Mutations in a minibinder against a SulA-like protein

The target was the SulA-like leucine-rich domain-containing protein from Teredinibacter, possibly a single domain of it.

Target sequence: MANPVAKNAHPVSPATQPQPPEKKSSGLTEIVLPVSGSDFIGNFEMVLPMLAHLSHQTQNRWLTWITTTEISKADLSTYGFQLQNVQVVRVNQKDVSWVLWEALSNGTSSTVVANVEHLSKLDFDNFDSACRQGNCRGLIFRSRH

Starting binder: MDILKELLKKAGVSYEDVLNYLEEEDDEEIKIVKKKLLNKNGKIMFVPLLNLFQPIFPDLDEEEQFKKAKEIREEYDSEELAYLFAYLLKKLKV

Computed backbone of the complex, before any changes:
């Protein structure tokens, strides 16, 4: 017995307008790091524990780190990363944008991390759209200066 | 020389090892990793290829690594590559 009053209580013909599922935590976040030492790990020290935590929560997807500098997976292991869930890819600066787009949009990463020092509003919007297309968290780090 | 054969040789993996593994295609871990290597259209992606290539070919610069990854992606079927690369990732992680 369906209660007709409960179904008729909706202000519009409520059964006729399905809503998309609420969006999960996907999208592009820009994180400004303080200017610090001369090595890469030192510059990221403040966020490495958070990234290590995310590497354990990939739900059968990747944590992908796109870098223009050398990052040793051995160094990451000392911070508690689950390395089998991690991809680290070193690329030339000229390739960062398209590699980042592929990683954000293809659906195989739960989190994508990259260092990008200058991100135009158009670039931000494009990468943010790629995050939604791939249902992933994009984390873009840049130095304050 | 076949680019794939060169890759296997540098990784220290024989064709027999791959063939024997393929006969045991029930490995659930490999199925999960294989799915992480393909995009929504079933094409193998550059990022997983580069992640595998860079430790195997440390003497190649990034430009040459991209060129080889592009050549392999164009020459071989993506489903077959993903299966092979999932095996290699499991082998190299041991």

Computation, not experiment, underlies every structure and every effect on binding described here.

1. The predicted affinity of the M45A+L89Y mutant came out ahead of the starting binder's, making it the running best. In a binder loop, M45 had lain against target E102, N106 and T108, whereas alanine reached only N106. In helix 6, tyrosine turned a marginal contact with target W62 into real packing. An aromatic ring plausibly suited that tryptophan, though either mutation could have supplied the gain.

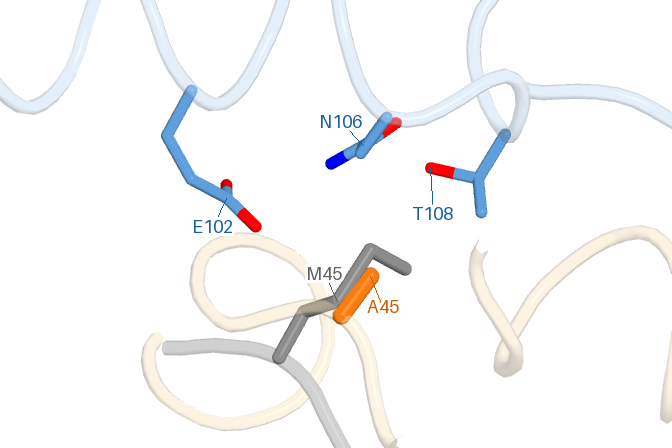
M45A beside target E102, N106 and T108, with the old side chain gray, the new one orange and target residues blue. Dashes in these pictures mark polar contacts in a single prediction; the text counts only contacts that most of the models share.

2. N20E+K40N seemed binding-neutral in the model, and the running best stood. Position 20, in helix 2, had no lasting target contact as either residue. Loop residue K40 had hydrogen-bonded to the backbone of target Q133, while N40 made a backbone-to-backbone bond with target N106, perhaps an even trade.

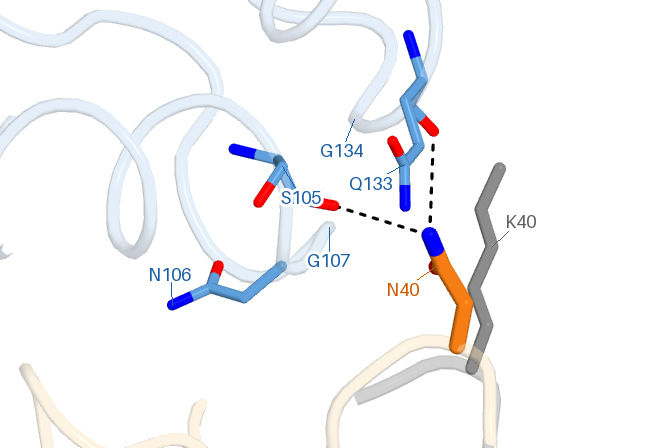
K40N with target S105, N106, G107, Q133 and G134.

3. The binder carrying K36Y+F46Y underperformed the running best in predicted binding and was dropped. In helix 3, Y36 preserved the lysine's contacts with target N60, R61 and W62 and added a hydrogen bond to N85. In helix 4, Y46 still met target E102 but lost the phenylalanine's packing against W98. Binder K35 also let go of target Q59 and R61. These losses may have outweighed the new bond.

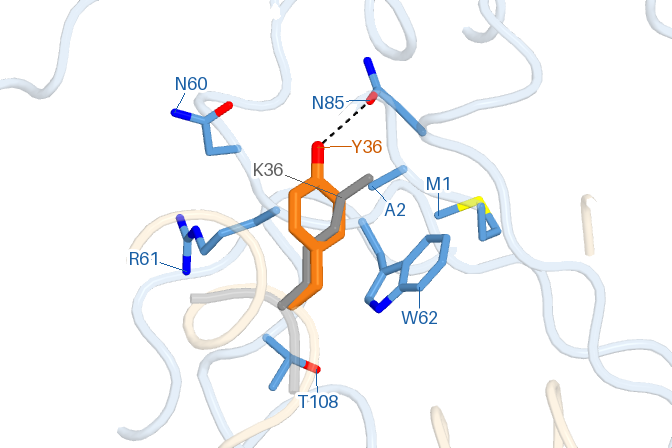
K36Y near target N60, R61, W62 and N85, with the old binder laid onto the new pose.

4. The sequence containing K35M+L38F+Y89T was predicted to bind more loosely and was set aside. In helix 3, M35 rested against target N60, giving up the lysine's contact with R61 and its hydrogen bond to the Q59 backbone. Loop position 38 remained peripheral. Threonine at 89 no longer reached target W62, and the missing ring was a plausible cost.

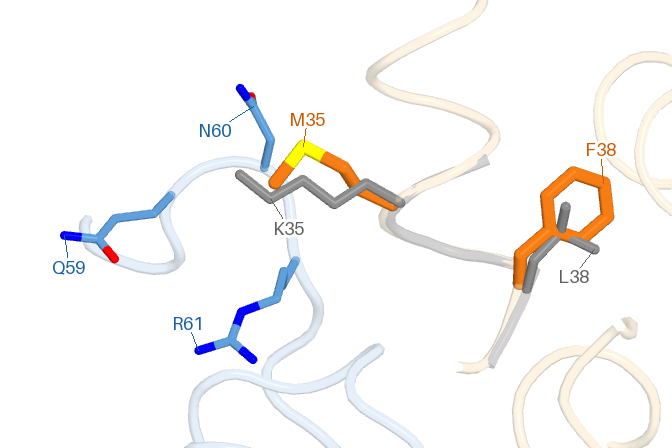
K35M and L38F, with target Q59, N60 and R61.

5. Under N39Y+Y89W, the modelled interaction was strongly disfavoured, and neither mutation was kept. Loop residue N39 had touched target N106; tyrosine retained that contact and also packed against and hydrogen-bonded to E102. W89 still met target W62, while binder K40 lost its bond to target Q133. Both new side chains were bulkier, but the contacts did not explain so large a decline.

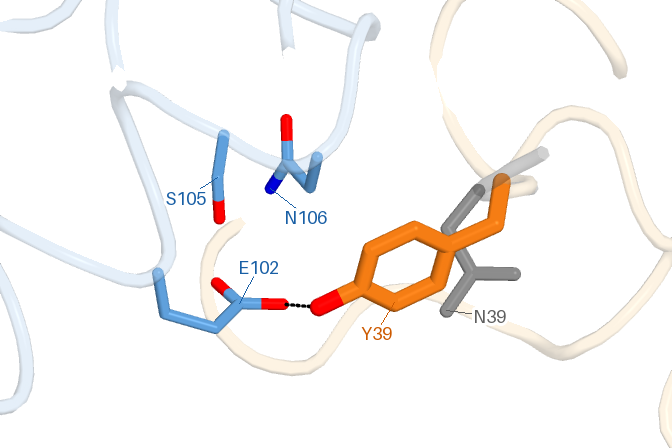
N39Y with target E102, S105 and N106.

6. The computed affinity of K35N+F66I+K93N came out ahead, and this mutant became the running best. In helix 5, F66 had spanned target D95, W98 and V99, whereas isoleucine met only W98. N35 gave up target Q59 and R61, and loop position 93 stayed clear of the target. Elsewhere, binder K40 moved from target Q133 to S105 and N106, V47 settled against target E102, and E62 lost its salt bridge to target R90. The smaller side chains may have let the binder seat differently, but no single mutation could be credited.

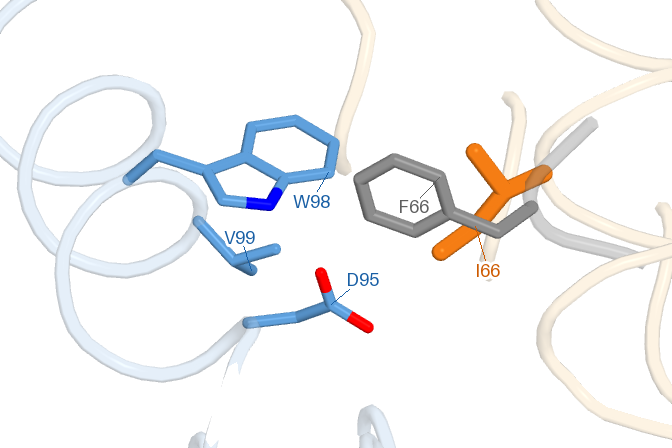
F66I with target D95, W98 and V99.

7. K40R+E63M seemed to hurt predicted binding and was discarded. Arginine only skimmed the target around N106 and Q133, without the hydrogen bonds that K40 had made to S105 and N106. In helix 5, methionine ended the salt bridge between binder E63 and target K94. Neither polar interaction was replaced, which may have accounted for the decline.

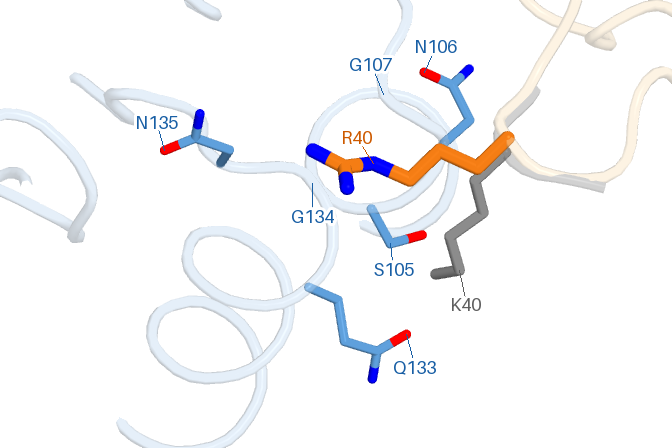
K40R near target S105, N106, G107 and Q133.

8. The binder carrying K40I+Q54E fell short of the running best in modelled binding and was not retained. I40 kept the backbone bond to target N106 but lost the bond to S105. In helix 4, Q54 had hydrogen-bonded to the backbone of target R90, while glutamate made no lasting contact. A carboxylate cannot donate a hydrogen bond as an amide can, which offered one explanation. Binder E62 also shifted from target N92 to R90.

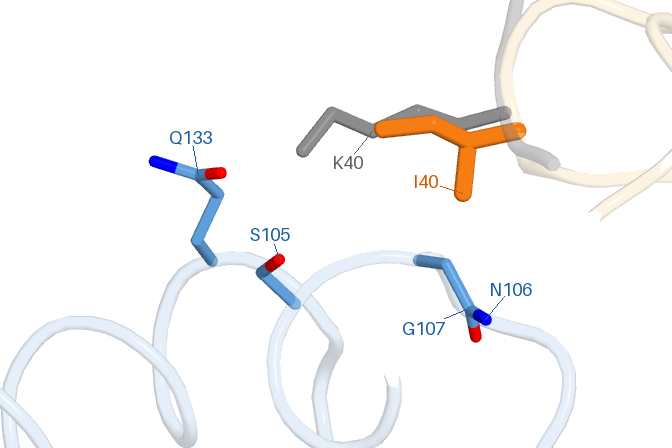
K40I with target S105, N106, G107 and Q133.

9. The sequence containing K40M+K70D+Y89E was expected to bind more loosely, leaving the running best unchanged. M40 lost the hydrogen bonds to target S105 and N106. In helix 5, D70 lacked even the lysine's faint contact with target W98, and E89 abandoned target W62. Short, acidic side chains were probably poor partners for these tryptophans.

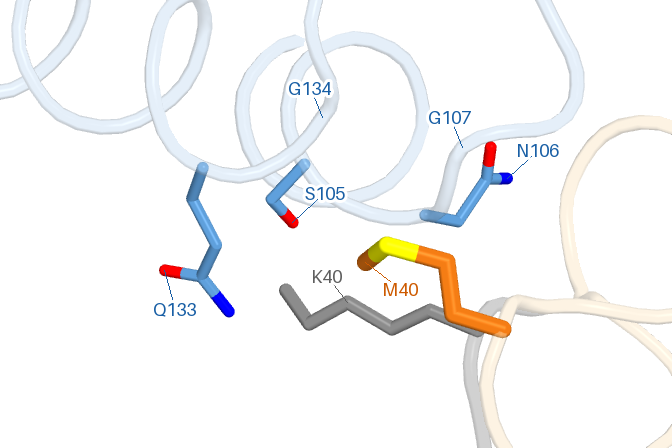
K40M with target S105, N106, G107, Q133 and G134.

10. With K40N+A45P+L60E, predicted binding was heavily disfavoured, and the mutant was rejected. All three positions lay in binder loops. K40 and A45 had engaged target N106, while L60 had no stable contact. The mutant could not be placed reliably on the target, so its contacts were unknown. Proline, which restricts the backbone, was one suspect.

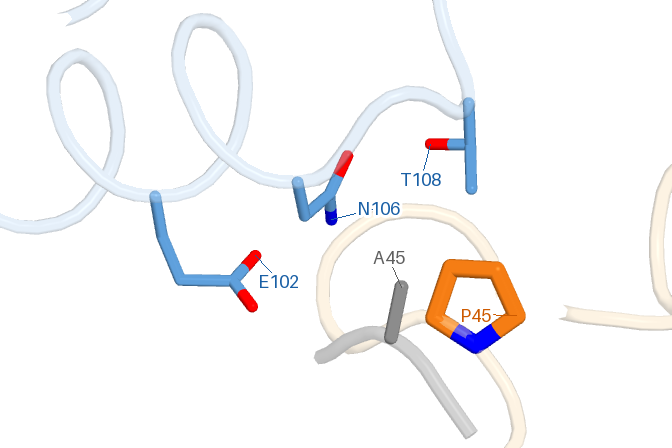
A45P with target E102, N106 and T108.

11. The predicted affinity of K36W+V47M came out far behind the running best, which stayed. K36 had fitted against target N60, R61 and W62, and V47, in helix 4, against E102 and A103. Each had also made a backbone hydrogen bond. No trustworthy bound arrangement emerged for the mutant, so crowding by the larger side chains remained a conjecture.

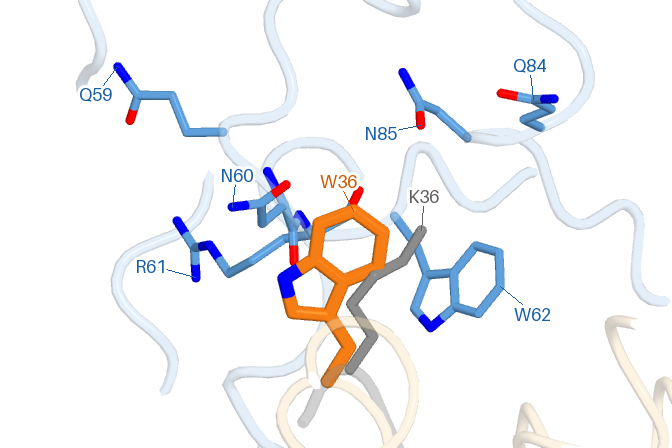
K36W near target N60, R61, W62 and N85, with the mutant laid onto the earlier design's pose.

12. L38F+P48D seemed to hurt binding severely in the model and was dropped. Position 38 still only grazed target T108. In helix 4, P48 had packed against that threonine, whereas aspartate hydrogen-bonded to target W62, Q87 and T108. Binder V47 lost its packing against target E102. The new bonds may not have repaid the cost of stripping water from a charge and removing a rigid ring.

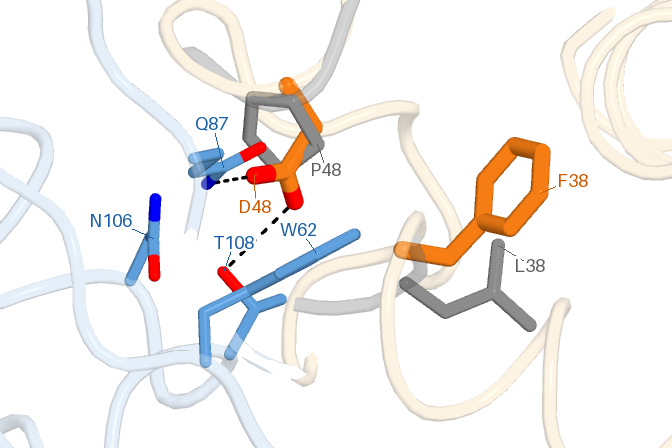
P48D and L38F, with target W62, Q87, N106 and T108.

13. The binder carrying K40E+E63Q roughly matched the running best in predicted binding and did not replace it. E40 lost the hydrogen bonds to target S105 and N106. Q63 exchanged the salt bridge with target K94 for packing against it and a hydrogen bond to D95. Those bonds at 40 thus appeared dispensable, and a polar amide at 63 may have offset the lost charge pair.

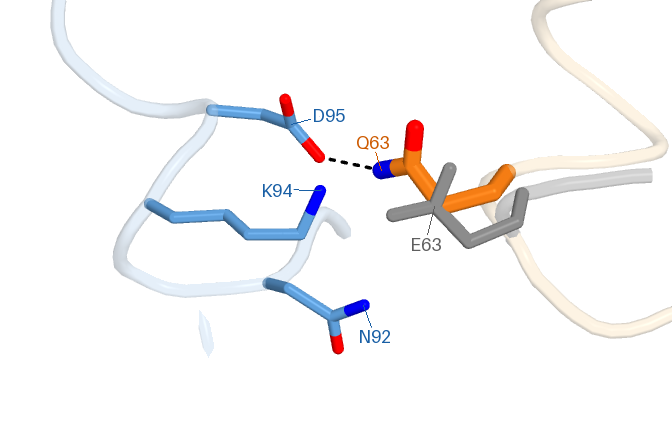
E63Q with target N92, K94 and D95.

14. The sequence containing I32T+R73K was predicted to bind more tightly and became the running best. In helix 3, T32 merely brushed target N60, against which isoleucine had packed. Binder position 73, in helix 5, had no lasting contact just before or after the change. Binder E62 regained its salt bridge to target R90 and I66 reached target D95, while K40 released target S105 and N106. Any benefit seemed indirect, and the regained contacts were not a full explanation, having also appeared in mutants 8, 9 and 12.

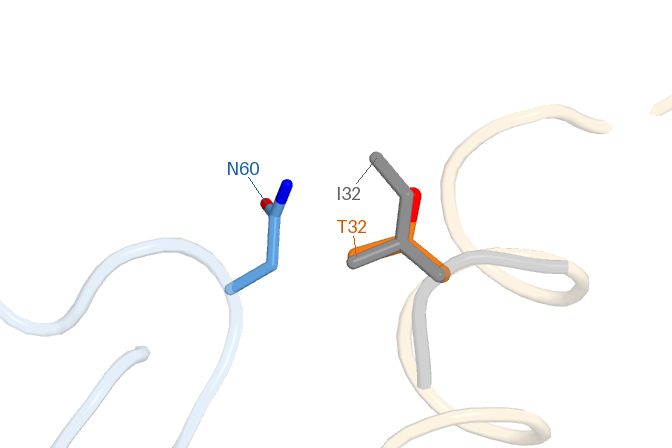
I32T beside target N60.

15. Under K40N+F46V, the computed interaction was disfavoured, and the running best stood. N40 again traded target Q133 for a backbone bond to N106. V46 still touched target W98 but lost the phenylalanine's packing and backbone bond at E102. Binder V47 and N51 lost hydrogen bonds to target E102 and Q87, respectively. Since K40N had been tolerated in mutant 2, a loosened helix 4 seemed the likelier cause.

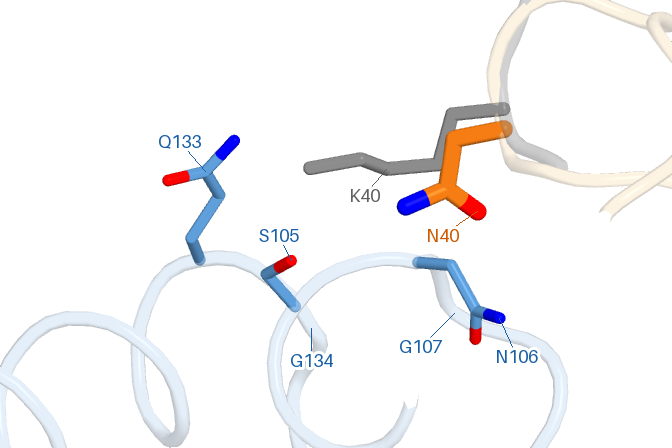
K40N with target S105, N106, G107, Q133 and G134.

16. The modelled affinity of V47E+E63Y came out far behind, and both mutations were discarded. E47 hydrogen-bonded to target N106 and T108 and lay against V89 and A103, but lost the valine's hold on E102, as did neighbouring binder F46. Y63 gave up the salt bridge to target K94. An acid was probably ill suited to a partly hydrophobic site beside the target's own glutamate.

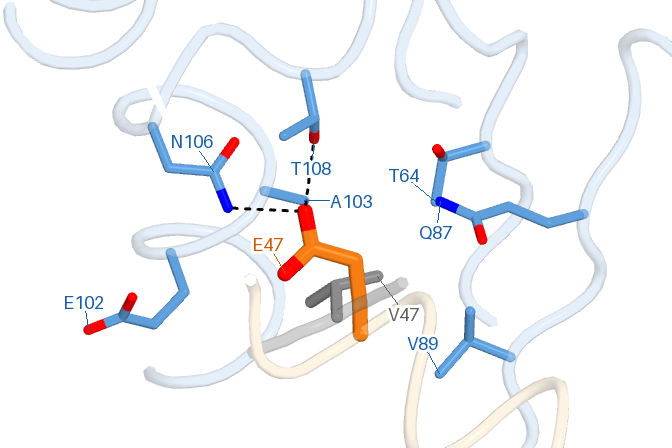
V47E near target V89, E102, A103, N106 and T108.

17. N39D+F46V+E62V seemed binding-neutral by prediction and was not adopted. D39 kept the contact with target N106, and V46 again held W98 without E102. In helix 5, V62 retained target V91 but lost the salt bridge to R90. New hydrogen bonds from binder K36 to target Q84, and from K40 to target S105 and N106, may have compensated. F46V was therefore tolerable in some settings.

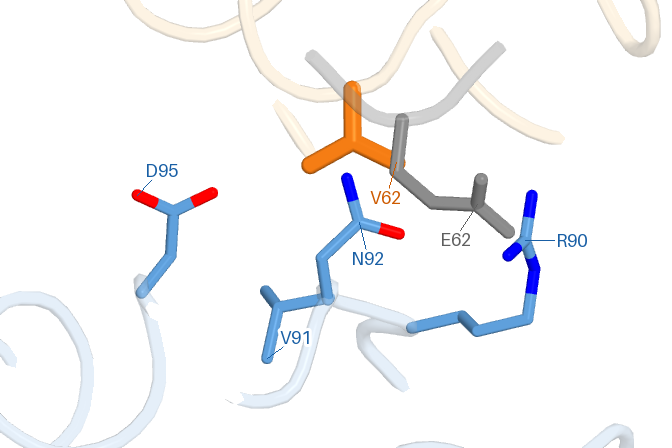
E62V with target R90, V91, N92 and D95.

18. The binder carrying K40N+A45P greatly underperformed the running best in predicted binding and was rejected. N40 lost the bond to target Q133 and found no other, while P45 touched target T108 as well as N106. Set beside the neutral mutant 2, this result pointed to proline, perhaps through strain in the loop leading into helix 4.

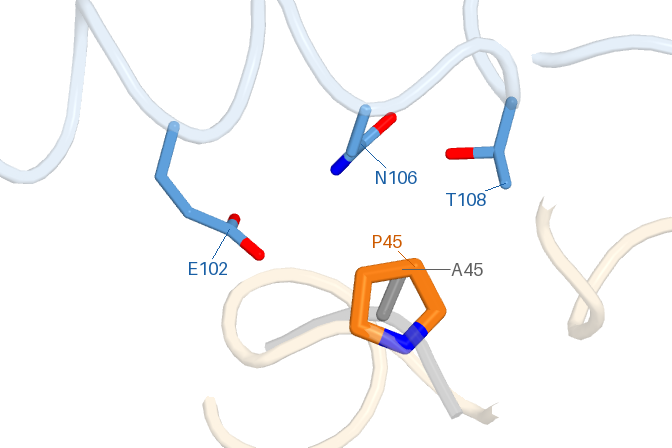
A45P with target E102, N106 and T108.

19. The sequence containing L38M+K40F was predicted to bind about as tightly as the running best, which was kept. M38, like leucine, scarcely reached target T108. F40 replaced the bond to target Q133 with packing against G107 and G134, whose exposed backbone could plausibly accommodate a flat ring. Binder Y89 lost a hydrogen bond to target Q87.

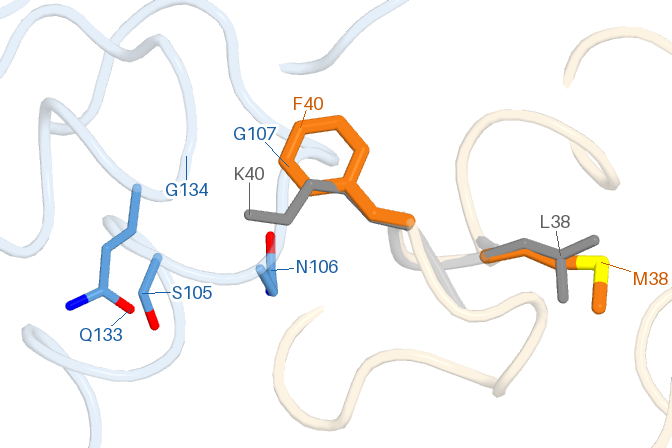
K40F and L38M, with target S105, N106, G107, Q133 and G134.

The best design overall was mutant 14, which carried I32T+K35N+M45A+F66I+R73K+L89Y+K93N. Its interface was modelled with confidence, and its predicted binding was far better than the starting binder's.

Final binder: MDILKELLKKAGVSYEDVLNYLEEEDDEEIKTVKNKLLNKNGKIAFVPLLNLFQPIFPDLDEEEQIKKAKEIKEEYDSEELAYLFAYLYKKLNV

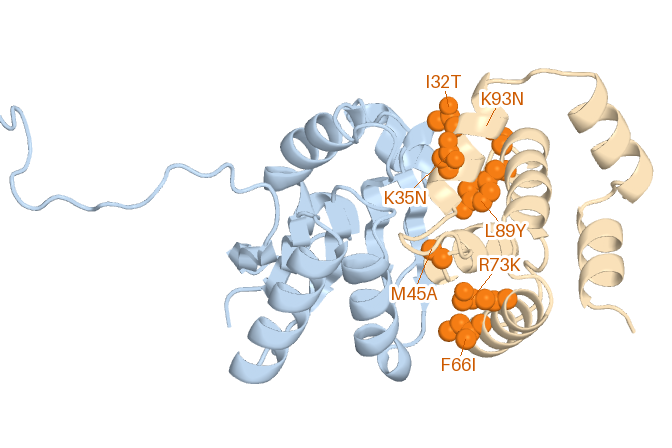
The whole final complex, with the target pale blue, the binder pale orange and side chains that differ from the start as orange spheres.

The predictions favoured a binder with a largely nonpolar helix 4 and polar contacts around it, although mutations always came in groups, so each preference remains an inference. Binder F46, V47, P48 and L50 covered target W98, E102, A103, T108 and V89, with backbone hydrogen bonds to E102. The amides of binder N51 and Q54 bonded to target Q87 and the R90 backbone. The target's tryptophans suited rings or aliphatic chains: Y89 and the long K36 at W62, and F46, I66 and K70 at W98. Binder E62 and E63 paired with target R90 and K94, though each salt bridge could be lost with little net change when other contacts formed. Alanine served well at binder position 45, and position 40 accepted varied chemistry.

The predictions argued most strongly against proline at 45 and acids at 47 or 48, and against the bulkier pairs N39Y+Y89W and K36W+V47M. More mildly, they disfavoured mutants with an acid at 54 or without a ring at 89. Extra hydrogen bonds did not rescue designs that disturbed the packing of helix 4.